# Reshaping a minibinder's interface with Cmr5

The target is Cmr5, an archaeal CRISPR type III-B/RAMP module-associated protein.

Target sequence: MSENAPITRQQERAQKAYKCISPRTKDANGQEIKNDKDNEEYNQLAKRFPALVHNCGLAQALAFVQAKEKDVNIGKAYLSNLSDVMGLKKDEDLGNIIRTAELRDYQRLTREAIESATWLKRYSEALLEKD

Starting binder sequence: SKLLSQLAHTEFLIIIAKVLMEADDESFEKAQEIMEENKSNFAGKEFTEEVMKAMVSLFEQIIPLVDPEIAEEIKKDFEEYLEKMSELLKEAEQ

All structures and binding outcomes here are computational predictions, and none has been measured.

## Along the binder's first helix

The first candidate, L13I, is predicted to bind more weakly than the starting design, which remains the parent sequence until a candidate improves on it. The binder's Leu13 rests against the target's Cys56 and Gln60, and so does isoleucine. Nearby, however, binder Thr10 loses its packing against target Gln60, and binder Leu20 loses touch with target Leu52. Isoleucine branches closer to the backbone than leucine, a change of shape that may unsettle the neighboring contacts.

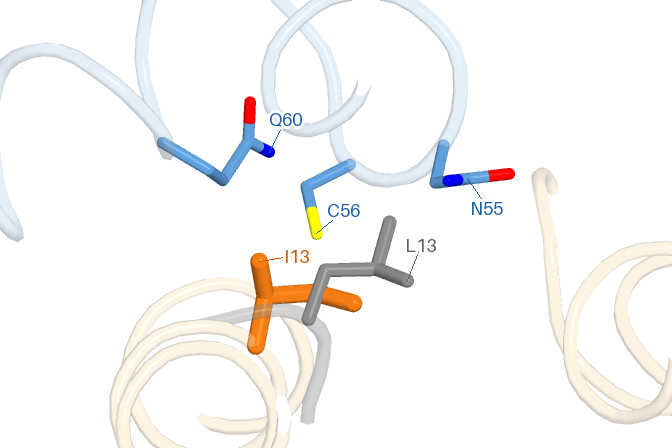
L13I beside the target's Asn55, Cys56 and Gln60, with the old side chain in gray, the new one in orange and target residues in blue. Each close-up shows one of several predicted models, with close polar atoms joined by dashes; the text counts only contacts that most of the models share.

I16V is predicted to be tolerated, leaving binding about the same, and the parent sequence is kept. The binder's Ile16 only grazes the target's Cys56. The smaller valine settles against that cysteine, and binder Glu36 gains a hydrogen bond to target His54, but these contacts bring no clear benefit.

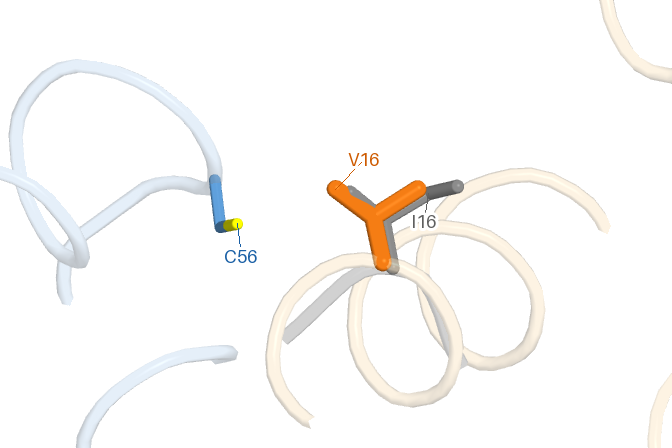
I16V next to the target's Cys56.

A17G is predicted to be severely damaging. The methyl group of binder Ala17 lies against the target's Phe64, and with glycine there the binder can no longer be placed reliably on the target. Glycine both removes that nonpolar contact and makes a helix less stable, and either effect could contribute.

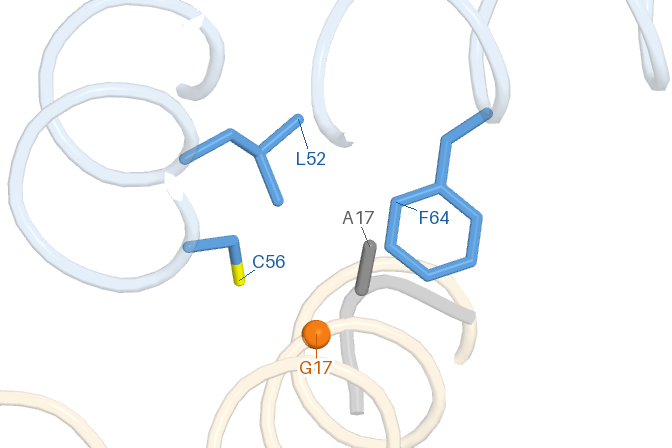
A17G with the target's Leu52, Cys56 and Phe64.

The double mutation K18M+M21I is predicted to bind far more weakly. In the parent sequence, Lys18 leans on target Phe64, while Met21 reaches among target Gln44, Leu45, Arg48, Leu52 and Phe64 and hydrogen-bonds to Arg48 through its backbone. The candidate yields no trustworthy complex. A shorter, branched isoleucine may fail to fill the space of a flexible methionine, though the effects of the two mutations cannot be separated.

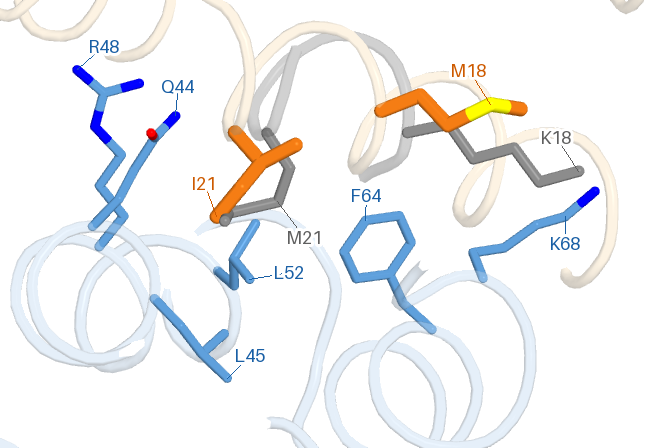
K18M+M21I among the target's Gln44, Leu45, Arg48, Leu52, Phe64 and Lys68.

With M21W, predicted binding weakens. Tryptophan keeps methionine's contacts with the target's Leu45, Arg48 and Phe64, along with the backbone hydrogen bond, but gives up Gln44 and Leu52 and reaches Lys68. Binder Gln32 also picks up a contact with target Ala51. The large, rigid ring probably follows this surface less well than a chain that can bend.

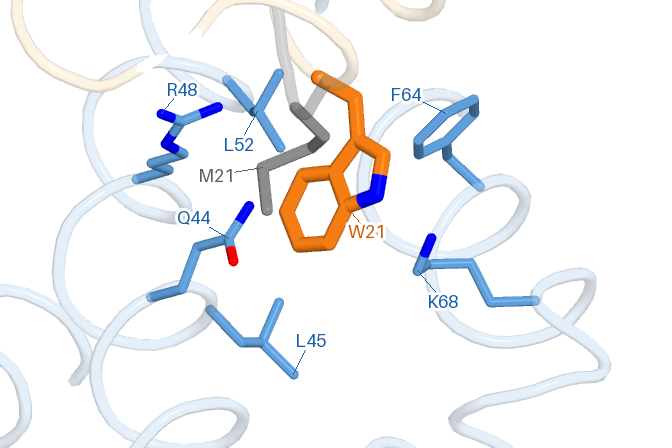
M21W with the target's Gln44, Leu45, Arg48, Leu52, Phe64 and Lys68.

E22Q, at the end of the first helix, is predicted to be damaging. Neither the binder's Glu22 nor its glutamine replacement makes a lasting contact with the target, so direct contacts do not explain the result. Losing the negative charge might reduce a longer-range attraction to the target's basic residues.

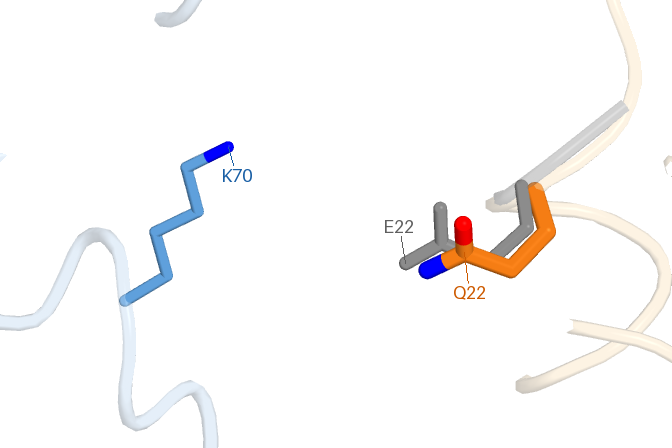
E22Q and the target's Lys70.

## The second helix and the scaffold beyond it

F28E is predicted to weaken binding sharply. The binder's Phe28, on the second helix, lays its ring against the target's Arg48 and Ala51, and with glutamate no dependable binding arrangement emerges. An acid might look like a natural partner for arginine, but arginine also offers a hydrocarbon stem and a flat face. Together with alanine's methyl group, these seem better suited to a ring.

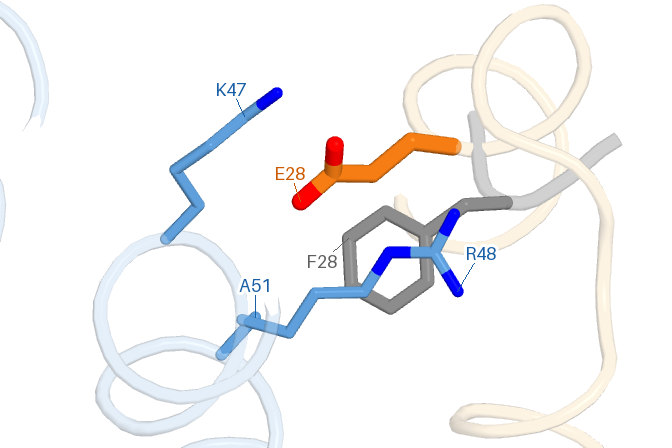
F28E facing the target's Lys47, Arg48 and Ala51.

For D25Q+F28D, the prediction is much weaker binding. The parent sequence's Asp25 forms salt bridges with the target's Lys47 and Arg48, which a neutral glutamine cannot do, and aspartate at position 28 offers little of phenylalanine's packing surface. The binder's placement becomes uncertain. Losing the ring may be enough to cause this, so the cost of D25Q itself is unknown.

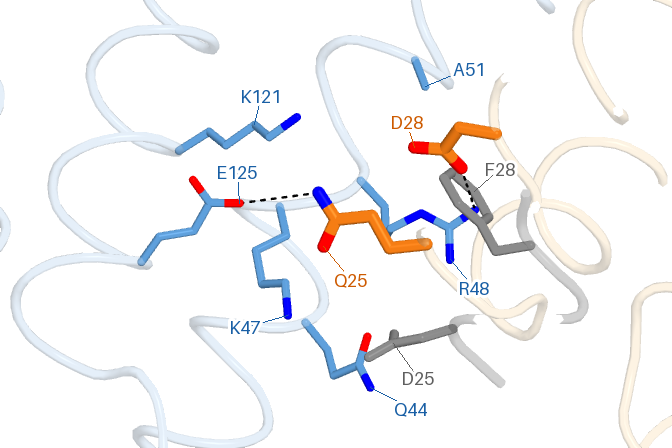
D25Q+F28D with the target's Gln44, Lys47, Arg48, Ala51, Lys121 and Glu125.

K84L+L88I, on the binder's fourth helix, is predicted to be damaging. Neither position touches the target consistently, before or after mutation, and the contacts offer no explanation. An indirect effect on how the binder's own helices fit together is possible.

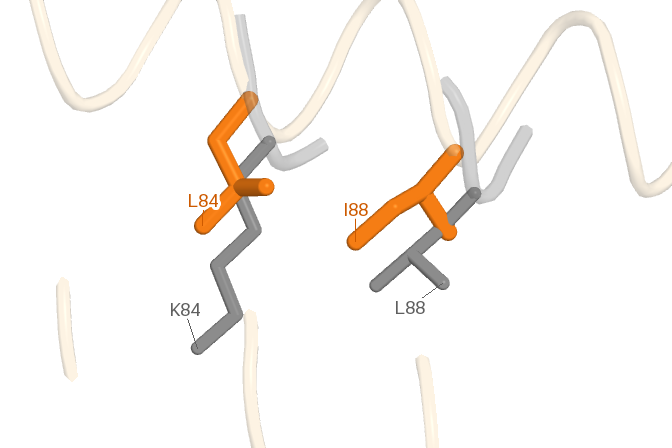
K84L+L88I, with no target residue close enough to be drawn.

## Around the target's Arg48 and Leu52

Back on the first helix, the L20T candidate is predicted to bind more weakly. Binder Leu20 hydrogen-bonds to target Arg48 through its backbone and nestles against target Leu52. Threonine keeps the hydrogen bond but loses the packing, and binder Leu13 slips away from target Gln60. A new hydrogen bond from binder Gln32 to target Asn55 apparently does not make up for the shorter, more polar side chain.

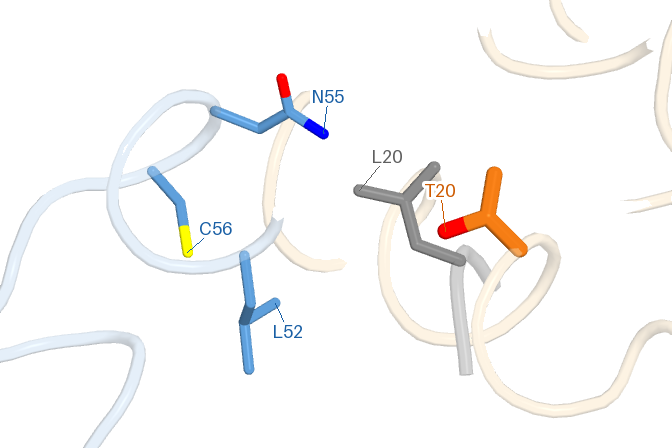
L20T near the target's Leu52, Asn55 and Cys56.

F28S is predicted to be highly damaging. Serine replaces the ring that covers the target's Arg48 and Ala51 with a small, uncharged side chain, and the modelled complex becomes unreliable. Since serine suffers as glutamate does, the likely common cause is the loss of a large nonpolar surface, whatever the charge of its replacement.

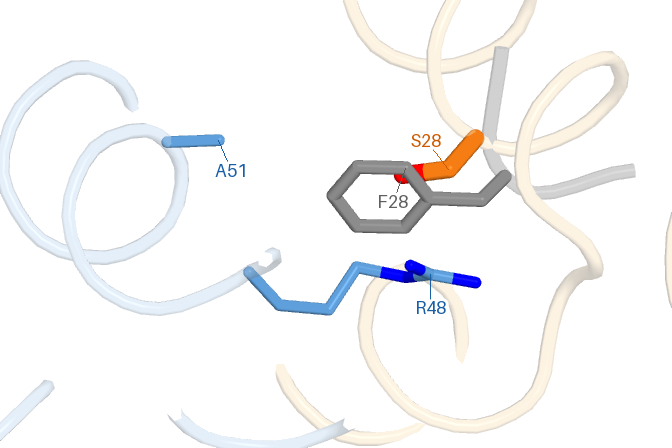
F28S beside the target's Arg48 and Ala51.

A17L+L20T lowers predicted affinity. Where binder Ala17 touches only the target's Phe64, leucine also reaches Leu52 and Cys56. Binder Thr20, however, only brushes target Arg48 and Leu52, without the backbone hydrogen bond that Leu20 makes. Elsewhere, binder Phe28 gains contact with target Leu52, binder Gln32 hydrogen-bonds to target Asn55, and binder Asp25 comes near the similarly charged target Glu129. Because L20T is unfavorable alone, this result does not show that a larger residue at position 17 is at fault.

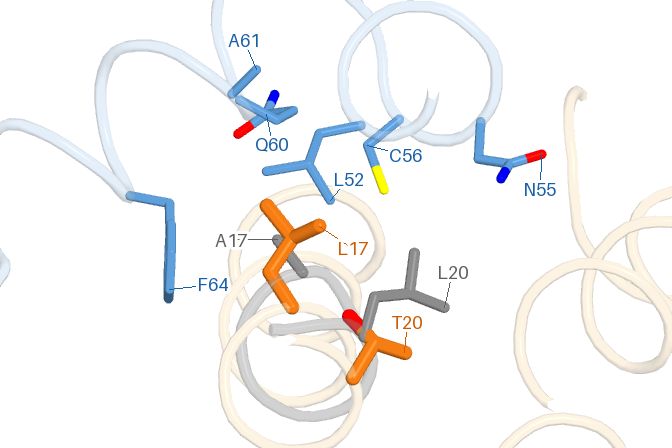
A17L+L20T with the target's Leu52, Asn55, Cys56, Gln60, Ala61 and Phe64.

## The target surface from Cys56 to Phe64

L13V, still made on the starting sequence, is predicted to be damaging. Valine keeps leucine's contacts with the target's Cys56 and Gln60, but binder Thr10 again loses its packing against Gln60. Valine and isoleucine both branch at the first side-chain carbon, which suggests that leucine's shape, or its greater preference for helices, matters here.

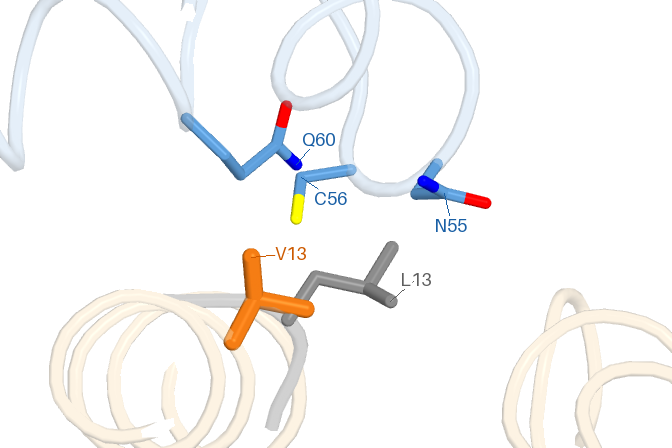
L13V beside the target's Asn55, Cys56 and Gln60.

The A17I candidate is predicted to bind more tightly, and it becomes the new parent sequence. Binder Ala17 reaches only the target's Phe64, whereas isoleucine touches Leu52, Cys56, Gln60, Ala61 and Phe64. It appears to fill a largely nonpolar hollow that alanine leaves partly empty, which also fits the poor showing of glycine. The same side chain is unfavorable at position 13, about one helical turn away, so its value seems to depend on local fit.

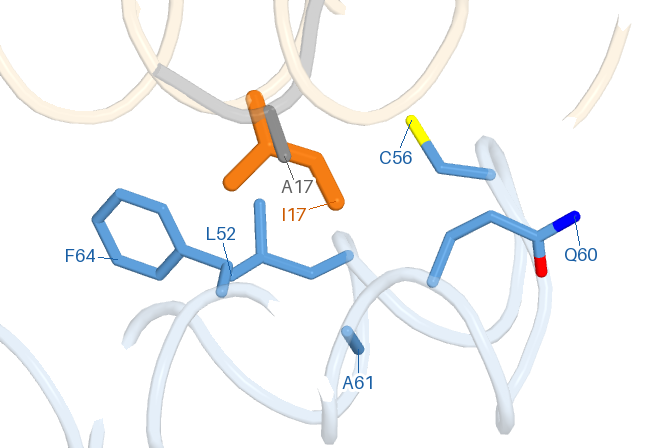
A17I among the target's Leu52, Cys56, Gln60, Ala61 and Phe64.

Added to this parent sequence, I16M is predicted to weaken binding. Binder Ile16 has only a glancing contact with target Cys56, and methionine finds no stable partner on the target. On the second helix, binder Met35 loses its contact with target Asn55, and binder Lys39 loses its hydrogen bond to the backbone of target His54. Position 16 may help hold that helix in place, a job that the similarly branched valine could also do in the earlier candidate.

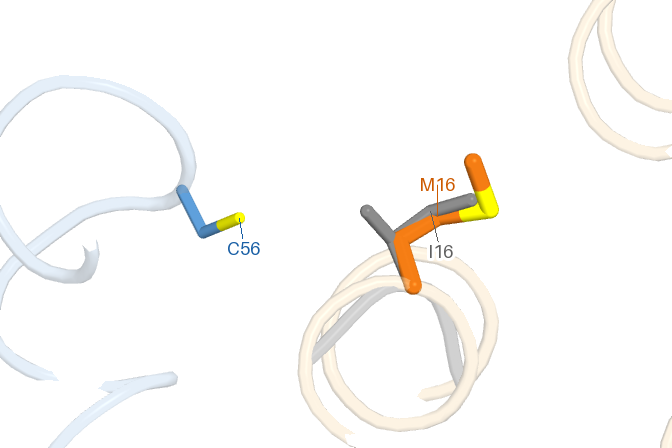
I16M next to the target's Cys56.

I14M+Q32T is predicted to be advantageous, and both mutations join A17I in the parent sequence. Before the change, binder Ile14 touches only the target's Gln60. Methionine extends across Gln60, Ala63 and Phe64, while binder Lys18 gives up its own contact with Phe64. At binder position 32, glutamine and threonine alike just skim the target's Ala51 and Asn55. Methionine's longer nonpolar reach is a plausible explanation, but neither mutation is tested alone, so the gain belongs to the pair.

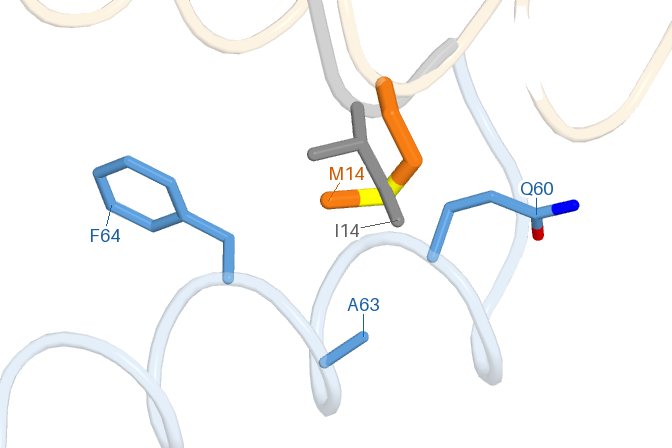
I14M with the target's Gln60, Ala63 and Phe64.

L13G is predicted to bind more weakly than this updated parent sequence and is not kept. Binder Leu13 sits against the target's Cys56 and Gln60, whereas glycine retains only a faint touch on Cys56. Lost packing and a more flexible helix are both likely costs.

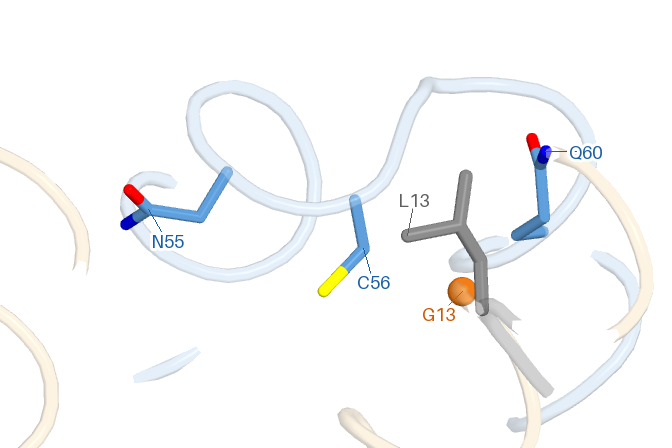
L13G beside the target's Asn55, Cys56 and Gln60.

## The interface as a whole

The best design is A17I+I14M+Q32T. It is predicted to bind far more tightly than the starting design, and its interface is modelled with confidence.

Final binder sequence: SKLLSQLAHTEFLMIIIKVLMEADDESFEKATEIMEENKSNFAGKEFTEEVMKAMVSLFEQIIPLVDPEIAEEIKKDFEEYLEKMSELLKEAEQ

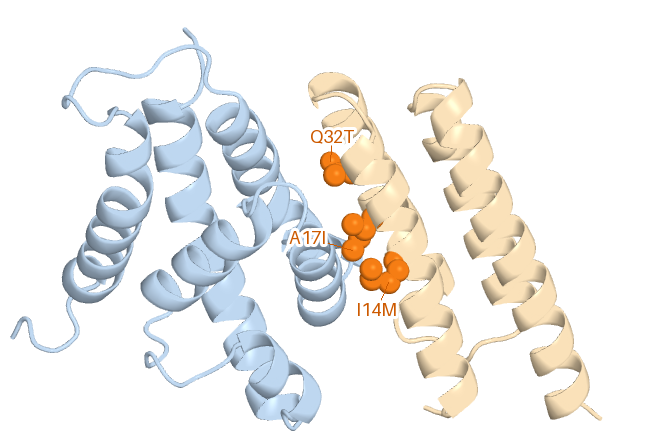
The whole final complex, with the target in pale blue, the binder in pale orange and the side chains that differ from the start as orange spheres.

Against Cmr5, the predictions favor a first helix whose nonpolar side chains closely fit the target's Leu52, Cys56, Gln60 and Phe64. On the binder, that means isoleucine at position 17, leucine at 13 and 20, and a flexible methionine at 21. Methionine at 14 is favored when introduced together with threonine at 32.

The target's Arg48 is the other focus of the modelled interface. It hydrogen-bonds to the backbone of binder Leu20, Met21, Ala23 and Asp24, and lies against binder Phe28, whose aromatic ring is strongly preferred over the polar replacements tried. The favored design also keeps an acid, Asp25, paired with target Lys47 and Arg48, and places Met35 and Lys39 by target His54 and Asn55, although none of these binder residues is tested alone.

The predictions argue against glycine at binder positions 13 and 17, isoleucine or valine at 13, methionine at 16, threonine at 20, tryptophan at 21, and small polar or acidic residues at 28. They also suggest care with residues that make no lasting target contact, since E22Q and K84L+L88I both reduce predicted binding.